The target was a phage tail protein from Aurantimonadaceae.

Target sequence: MSSFMIATFTPPDNPSPGTTETHEPKVIRADFGDGYTQAAPAGLNSDRAEIEATWEILTPPERDQLVAFFTERGGFAPFYYRFPWHAEARKWTVERWSETLVVGSYHRINATFRESFTLAV

Starting minibinder sequence: SEERDRRIRSLMRELARELRKEFPGVEREIIFALVVHFLKKEHGIDPDRPSYEMQKRWFKPIIEEVEREQ

Modelled complex:
């Protein structure tokens, strides 16, 4: 059963409300020399979602859990997660994340989720 | 509801007092993030109901009052 081979992300909490989703569909554009321009999708899976997720306040164990997961996935291994506003889980990679010590022992983590269309585990 | 909103603001005030006392030199934005965190963790209050922006608007006069007390 191939779905059991792809990890599921189970964070200590959903991302904070400031999380944003961005789309930039890839298109092919052609100029025909008469001022007319035609555009079409650049291929299959031309619209890859990108989400800037933020966890504003994390305890040290929660921070450790997130960092361990992102580190184990290595920026290339996809994983499933259903963001609260999505109907279904989707596949993501996290190629970049950052961490800030906010105050006391609390941490903030920002991570860039890119939708994955690969079948790799 | 008005009753829920009064309850949340009351809890915000209590948390702001404790957190500002614990972290006196910390920016208001960080205190607000901590308040929202504890409202959720200790009282089950959704950080986006009322909306995060509405909670931020409520927080401003509260933290100003708390800071005057201290």
């Amino acid at each position: 059963m191939s779905s059991f081979m792809i990890a599921t992300f189970t964070p200590p909490d959903n991302p904070s409300p400031g999380t944003t989703e961005t789309h930039e569909p890839k298109v092919i554009r052609a100029d025909f020399g008469d001022g007319y321009t035609q555009a079409a999708p650049a291929g299959l899976n031309s619209d890859r979602a990108e989400i800037e997720a933020t966890w504003e306040i994390l305890t040290p164990p929660e921070r450790d859990q997130l960092v361990a997961f992102f580190t184990e996935r290595g920026g290339f291994a996809p994983f499933y997660y259903r963001f609260p506003w999505h109907a279904e889980a989707r596949k993501w990679t996290v190629e970049r994340w950052s961490e800030t010590l906010v105050v006391g022992s609390y941490h903030r983590i920002n991570a860039t989720f890119r939708e994955s269309f690969t079948l790799a585990v | 509801s008005e009753e829920r909103d009064r309850r949340i603001r009351s809890l915000m005030r209590e948390l702001a007092r404790e957190l500002r006392k614990e972290f006196p030199g910390v920016e208001r934005e960080i205190i607000f993030a901590l308040v929202v965190h504890f409202l959720k963790k200790e009282h089950g209050i959704d950080p986006d109901r009322p909306s995060y922006e509405m909670q931020k608007r409520w927080f401003k006069p509260i933290i100003e009052e708390v800071e005057r007390e201290q």

Every structure and outcome here was computed, and none was tested by experiment.

## Variant 1: positions 26, 34 and 40

We begin with three binder substitutions: tryptophan in place of Val26, methionine in place of Leu34 and tyrosine in place of Lys40. Predicted affinity decreased sharply, and the variant could not be placed reliably on the target. In the starting design, our incumbent, loop residue Val26 lay against the target's Val103. From helix 2, Leu34 met the target's Ile57 and Tyr106, and Lys40 formed a salt bridge with its Asp13. Added bulk or lost charge could have been responsible.

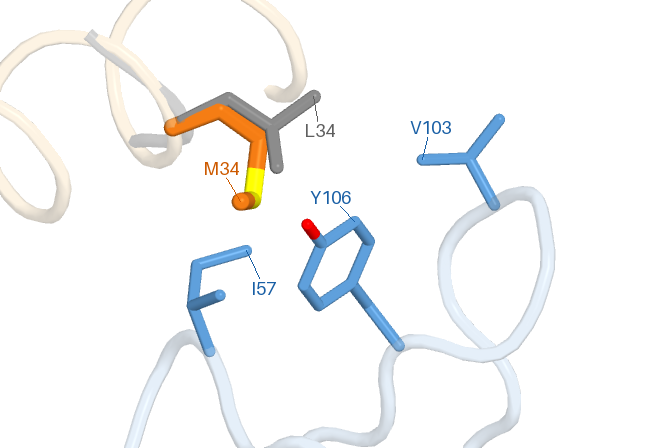
Methionine in place of Leu34, laid onto the earlier pose near the target's Ile57, Val103 and Tyr106, with the old side chain gray, the new one orange and target residues blue. Each close-up shows one of several predicted models, with close polar atoms joined by dashes; the description keeps to bonds found in a majority of the models.

## Variant 2: positions 23 and 41

Leucine in place of Phe23, with alanine in place of Lys41, was predicted to be strongly deleterious. No dependable binding arrangement emerged. The loop residue Phe23 had rested on the target's Val103, and Lys41 in helix 2 had paired with its Glu62. Leucine offers less surface than a ring, and alanine cannot form a salt bridge.

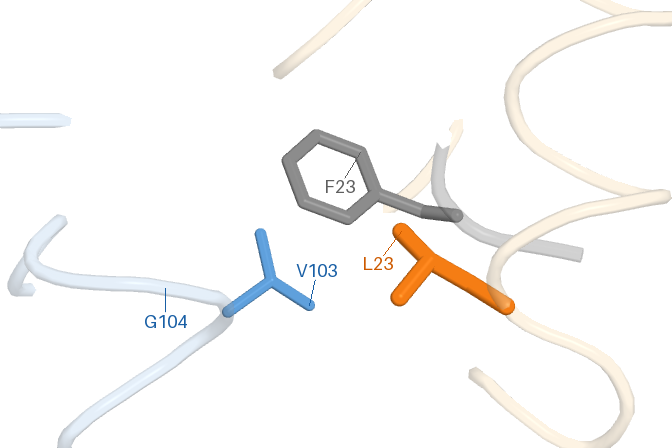
Leucine in place of Phe23, beside the target's Val103 and Gly104.

## Variant 3: positions 23, 26 and 40

Leucine in place of Phe23 returned, now with isoleucine in place of Val26 and asparagine in place of Lys40. This came out far behind in the prediction, with its position on the target uncertain. Both loop substitutions reshaped side chains that had met the target's Val103, while asparagine removed the charge facing its Asp13.

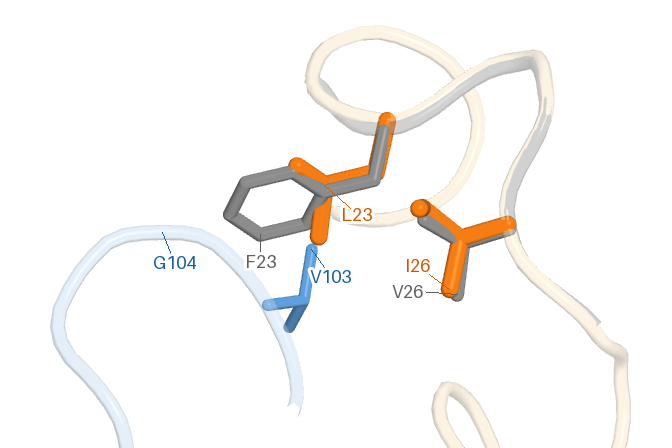
Leucine in place of Phe23 and isoleucine in place of Val26, laid onto the earlier pose by the target's Val103 and Gly104.

## Variant 4: positions 38 and 41

With histidine in place of Phe38 and valine in place of Lys41, predicted affinity decreased greatly. Again there was no trustworthy complex to inspect. Phe38, in helix 2, had only grazed the target's Tyr106, so losing the salt bridge between Lys41 and the target's Glu62 seemed the likelier cause.

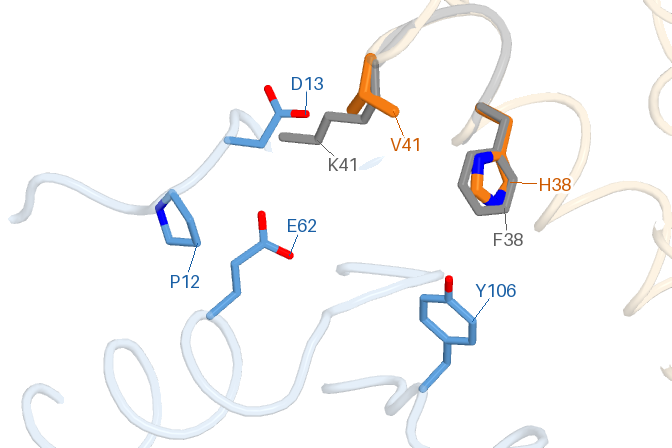
Valine in place of Lys41 and histidine in place of Phe38, laid onto the earlier pose near the target's Asp13, Glu62 and Tyr106.

## Variant 5: positions 30, 33 and 41

Next came leucine in place of Ile30, methionine in place of Ala33 and valine in place of Lys41, all in helix 2. The set was predicted to be highly deleterious, and its docking was unresolved. Ile30 had fitted against the target's strand residues Val102 and Val103, and Ala33 against its loop residue Ile57. Reshaping these contacts may have hurt, but the bridge to the target's Glu62 was also forfeited.

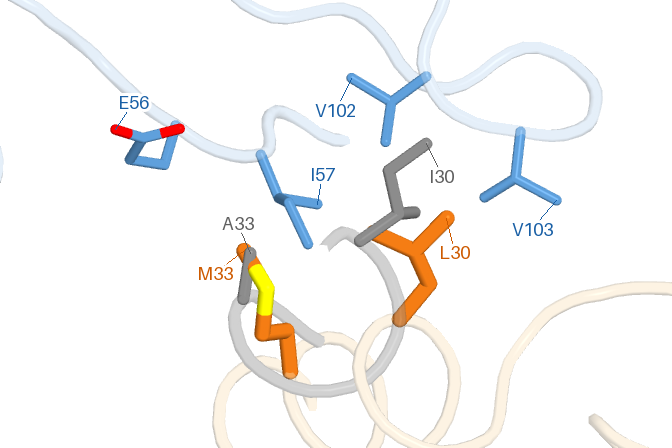
Leucine in place of Ile30 and methionine in place of Ala33, near the target's Ile57, Val102 and Val103.

## Variant 6: positions 33 and 37

Proline in place of Ala33 and arginine in place of His37 were together predicted to be neutral. Both positions in helix 2 kept their contact with the target's Ile57. Arginine added a hydrogen bond to that residue's backbone and a salt bridge with the target's Glu62. Proline tends to strain a helix, which may have offset those gains, and the incumbent stayed.

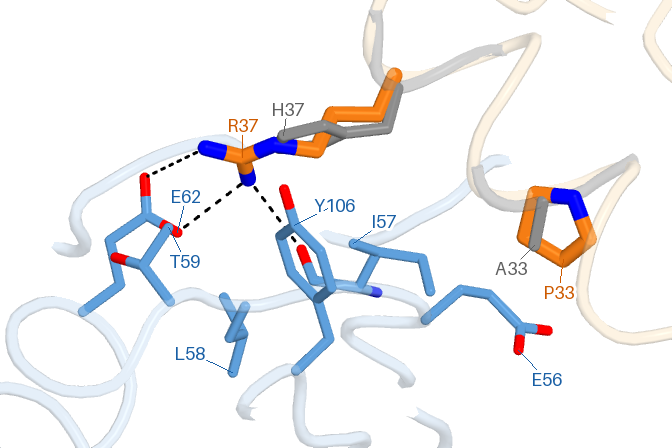
Arginine in place of His37 and proline in place of Ala33, near the target's Ile57, Thr59 and Glu62.

## Variant 7: positions 30 and 33

Valine in place of Ile30, with serine in place of Ala33, came out about level in the prediction. Valine still reached the target's Val102 and Val103, and serine still met its Ile57. These modest changes apparently preserved the fit, and neither was adopted.

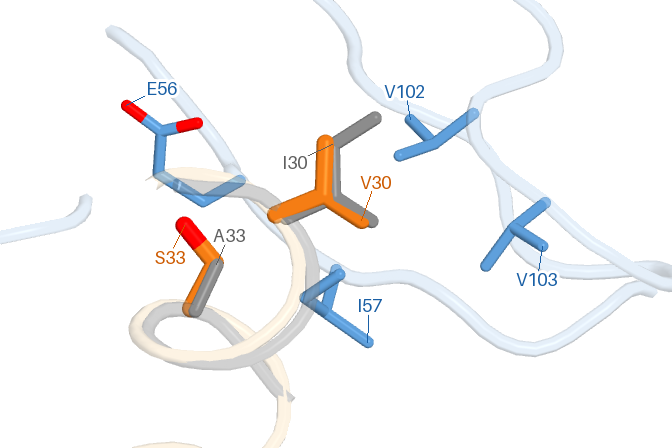
Valine in place of Ile30 and serine in place of Ala33, by the target's Ile57, Val102 and Val103.

## Variant 8: positions 23 and 48

Tyrosine in place of Phe23 and glutamate in place of Asp48 left predicted affinity essentially unchanged. One loop kept an aromatic ring on the target's Val103, and the other kept an acidic side chain against its Pro17. Similar chemistry made the same contacts, and the incumbent remained.

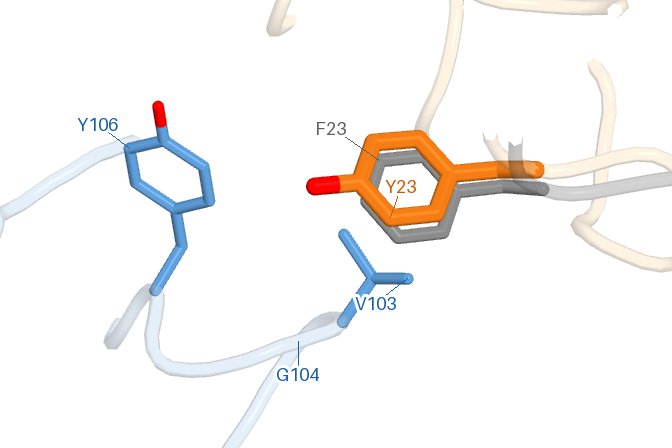
Tyrosine in place of Phe23, near the target's Val103, Gly104 and Tyr106.

## Variant 9: positions 30 and 40

Pairing leucine in place of Ile30 with asparagine in place of Lys40 put the variant far behind in the prediction. It found no convincing seat on the target. Asparagine could not reproduce the salt bridge to the target's Asp13, and leucine, which branches farther from the backbone than isoleucine or valine, may have suited the target's Val102 and Val103 poorly.

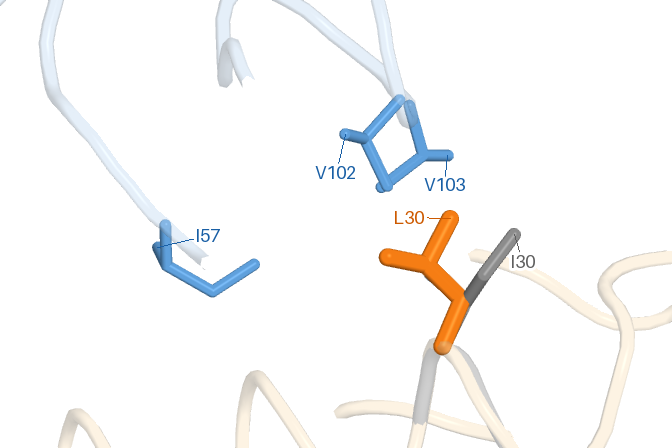
Leucine in place of Ile30, laid onto the earlier pose by the target's Ile57, Val102 and Val103.

## Variant 10: positions 26, 41 and 47

Predicted affinity decreased with threonine in place of Val26, glutamate in place of Lys41 and alanine in place of Pro47. The binding arrangement was uncertain. Glutamate reversed the charge that had paired with the target's Glu62, inviting repulsion. Threonine also brought polarity to the contact with the target's Val103, and alanine removed a loop proline that had touched its Pro17.

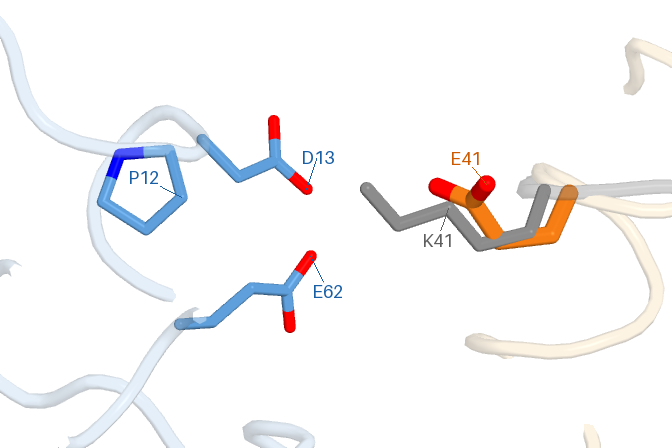
Glutamate in place of Lys41, near the target's Pro12, Asp13 and Glu62.

## Variant 11: positions 30 and 48

Leucine in place of Ile30, this time with alanine in place of Asp48, was predicted to be deleterious. The variant had no reliable placement, although both interface lysines were intact. That added to the suspicion that leucine fitted the target's Val102 and Val103 badly, though shortening the side chain beside its Pro17 could also have mattered.

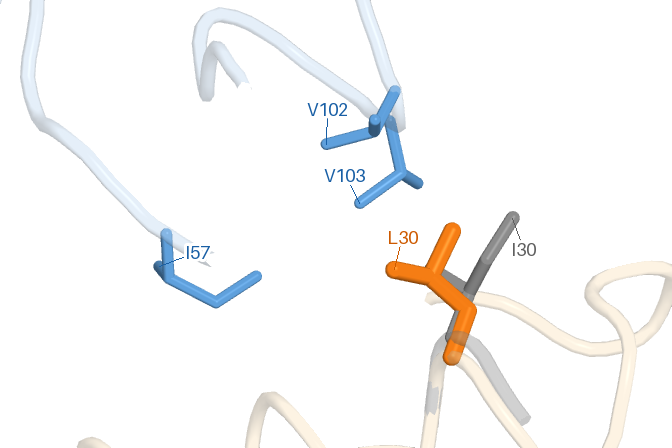
Leucine in place of Ile30, beside the target's Ile57, Val102 and Val103.

## Variant 12: positions 19 and 37

With glutamine in place of Leu19 and phenylalanine in place of His37, predicted affinity increased greatly. Position 19, in helix 1, made no lasting target contact in either form. Phenylalanine kept histidine's contact with the target's Ile57 and also reached its Thr59, while binder Phe23 gained contact with the target's Gly104. A nonpolar ring plausibly suited Ile57 better, though the substitutions were not tested separately. Both entered the new incumbent.

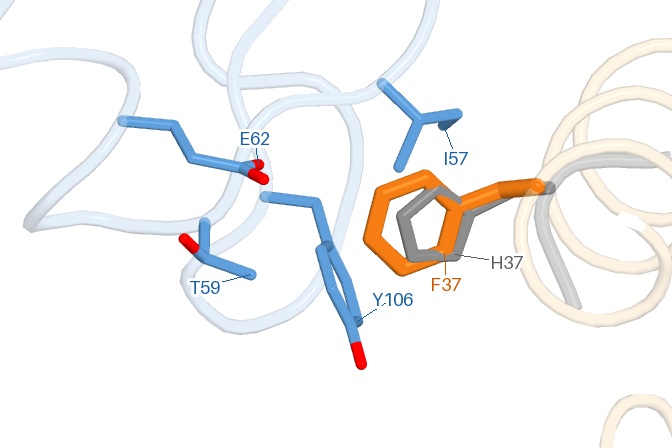
Phenylalanine in place of His37, near the target's Ile57, Thr59 and Tyr106.

## Variant 13: positions 34 and 37

Asparagine in place of Leu34 and leucine in place of Phe37 came out far behind in the prediction. The complex was no longer well defined. Leu34 had covered the target's Ile57 and Tyr106, and Phe37 its Ile57 and Thr59. Making one polar and removing the other's ring probably weakened this hydrophobic patch.

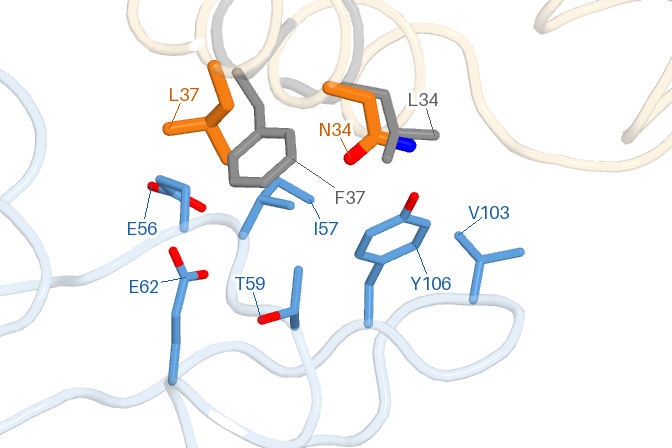
Leucine in place of Phe37 and asparagine in place of Leu34, laid onto the earlier pose near the target's Ile57, Thr59 and Tyr106.

## Variant 14: positions 38 and 48

The combination of tryptophan in place of Phe38 and leucine in place of Asp48 was predicted to be strongly deleterious. Where Phe38 had leaned on the target's Tyr106, tryptophan made a hydrogen bond to it. Leucine met the target's Pro17 as aspartate had. These contacts did not explain so large a decline.

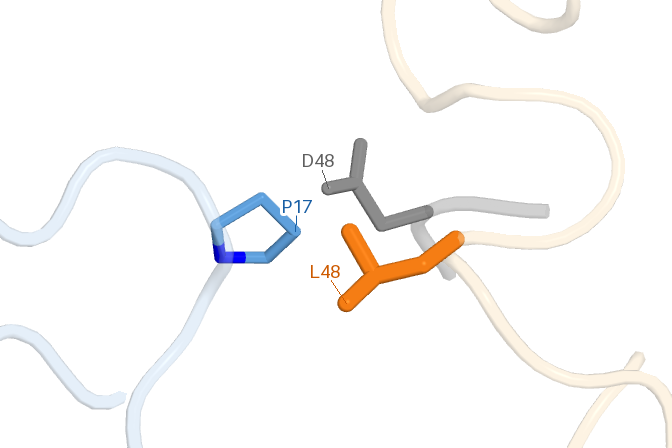
Leucine in place of Asp48, beside the target's Pro17.

## Variant 15: positions 26, 48 and 52

Here we had leucine in place of Val26, isoleucine in place of Asp48 and serine in place of Tyr52. Predicted affinity decreased steeply. Leucine still touched the target's Val103, and serine, in helix 3, its Pro17, but position 48 moved from Pro17 to the target's Pro84. Binder Phe37 gained the target's Tyr106, while Phe23 lost the target's Gly104 and Ile30 lost its Val103. This suggested that the binder had shifted unfavorably.

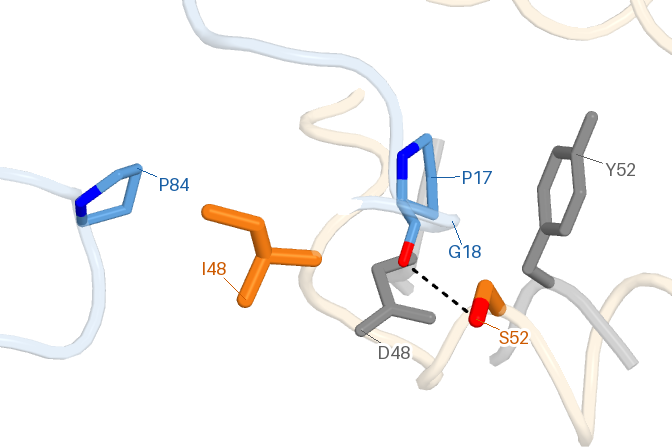
Serine in place of Tyr52 and isoleucine in place of Asp48, near the target's Pro17, Gly18 and Pro84.

## Variant 16: positions 26 and 54

Alanine in place of Val26, with lysine in place of Met54, was predicted to be beneficial. Alanine only brushed the target's Val103, where valine had made fuller contact, and position 54 in helix 3 had no consistent target contact before or after. The contacts offered no clear reason for the gain. Both substitutions were carried into the incumbent.

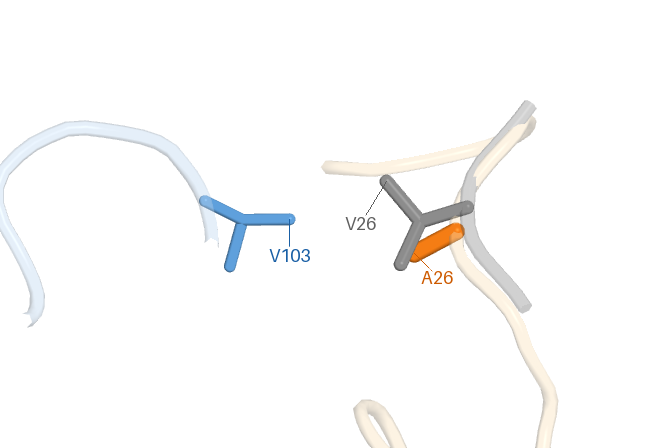
Alanine in place of Val26, beside the target's Val103.

## Variant 17: positions 33, 38 and 50

Aspartate in place of Ala33, histidine in place of Phe38 and alanine in place of Pro50 came out ahead in the prediction, and all were kept. Aspartate retained the contact with the target's Ile57 and formed a salt bridge with its Arg108, despite lying against the like-charged Glu56. Position 38 just skimmed the target's Tyr106 before and after, and position 50 in helix 3 made no regular contact. Histidine's acceptance here strengthened the case against valine at 41 in variant 4.

Elsewhere, binder Phe37 gained the target's Tyr106, and Arg49 hydrogen-bonded to the backbone of its Pro17, from which Pro47 and Asp48 withdrew. Binder Asp46 came near the target's Asp13, another like charge. The new bridge or the rearrangement around Pro17 may have outweighed these repulsions.

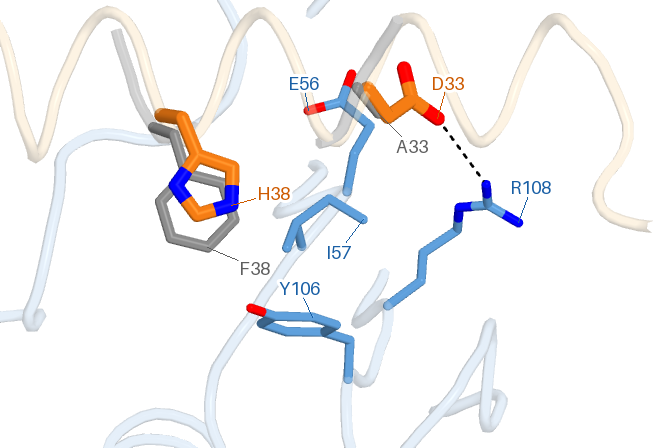
Aspartate in place of Ala33 and histidine in place of Phe38, near the target's Glu56, Ile57, Tyr106 and Arg108.

## Variant 18: positions 33, 37 and 52

Predicted affinity decreased markedly with asparagine in place of Asp33, tryptophan in place of Phe37 and serine in place of Tyr52. Asparagine hydrogen-bonded to the target's Glu56 but gave up the bridge to its Arg108. Tryptophan added the target's Thr59 to the contacts with Ile57 and Tyr106, and binder Lys41 gained a bridge to the target's Asp13. Serine lacked the hydrogen bond Tyr52 had been making to Glu56, and binder Arg49 no longer lay against the target's Pro17. The losses evidently counted for more.

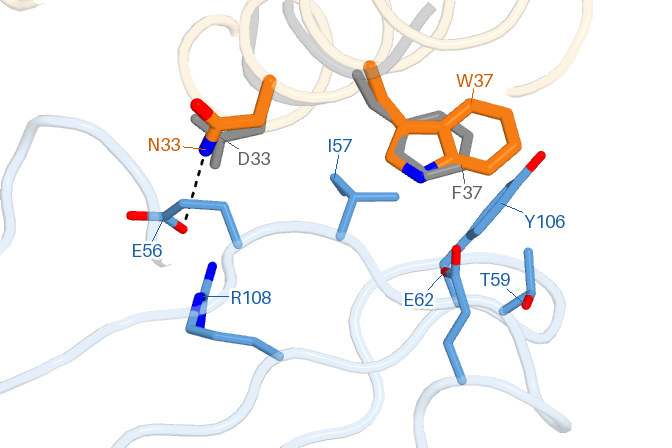
Tryptophan in place of Phe37 and asparagine in place of Asp33, near the target's Glu56, Ile57, Thr59, Tyr106 and Arg108.

## Variant 19: positions 48 and 52

Tyrosine in place of Asp48 and histidine in place of Tyr52 were predicted to be highly deleterious. The new tyrosine settled against the target's Pro17, which aspartate had scarcely reached, and binder Phe37 picked up the target's Thr59. However, histidine kept neither of Tyr52's contacts, with the target's Pro17 and Glu56. Binder Arg49 also lost its hold on Pro17, including its hydrogen bonds to the target backbone there and at Thr19. Disrupting that network was the probable cost.

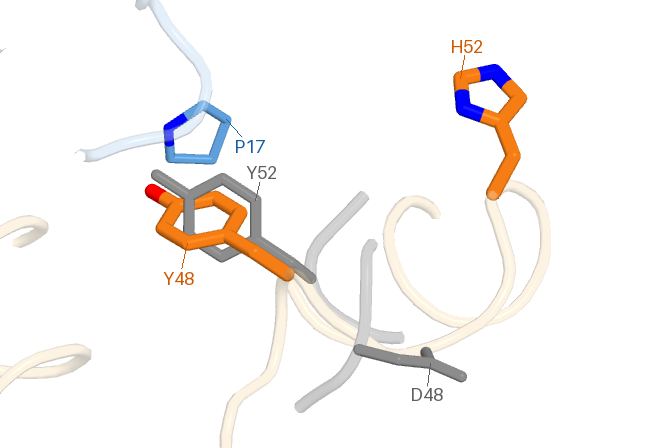
Histidine in place of Tyr52 and tyrosine in place of Asp48 near the target's Pro17, with the old binder laid onto the new pose.

## What the predictions favored

The best design was variant 17, which carried Gln19, Ala26, Asp33, Phe37, His38, Ala50 and Lys54. It came out far ahead of the start in the prediction, with a confidently modelled interface.

Final sequence: SEERDRRIRSLMRELAREQRKEFPGAEREIIFDLVVFHLKKEHGIDPDRASYEKQKRWFKPIIEEVEREQ

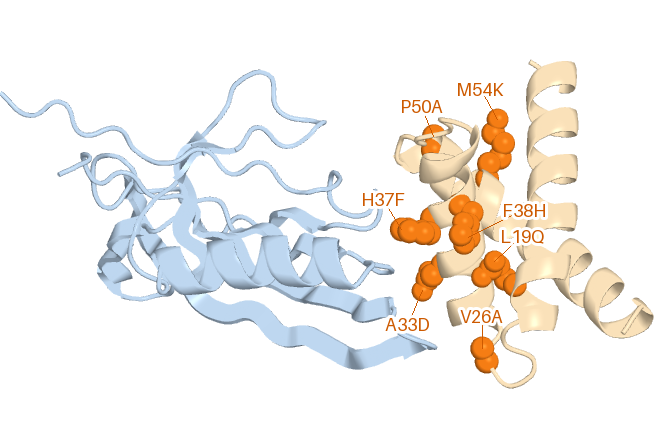
The whole final complex, with the target pale blue, the binder pale orange and side chains that differ from the start as orange spheres.

Because substitutions always came in groups, the preferences at single positions were inferences. The predictions favored a hydrophobic core, with binder Leu34 and Phe37 over the target's Ile57 and Tyr106. Against the target's Val102 and Val103, they favored isoleucine or valine at binder position 30, with an aromatic ring at 23 and a small residue at 26 beside Val103.

Around that core they favored complementary charges: binder Lys40, Lys41 and Asp33 facing the target's Asp13, Glu62 and Arg108, respectively. At the target's Pro17 loop, they favored binder Arg49 bonding to the backbone, and Tyr52 resting on the proline while hydrogen-bonding to the target's Glu56.

They disfavored variants that removed either lysine, put leucine at 23 or 30, enlarged residue 26, replaced Leu34 or Phe37, shrank Tyr52 or gave up the acidic side chain at 48. Extra hydrogen bonds or bulk did not by themselves secure higher predicted affinity, particularly when established contacts were lost along the way.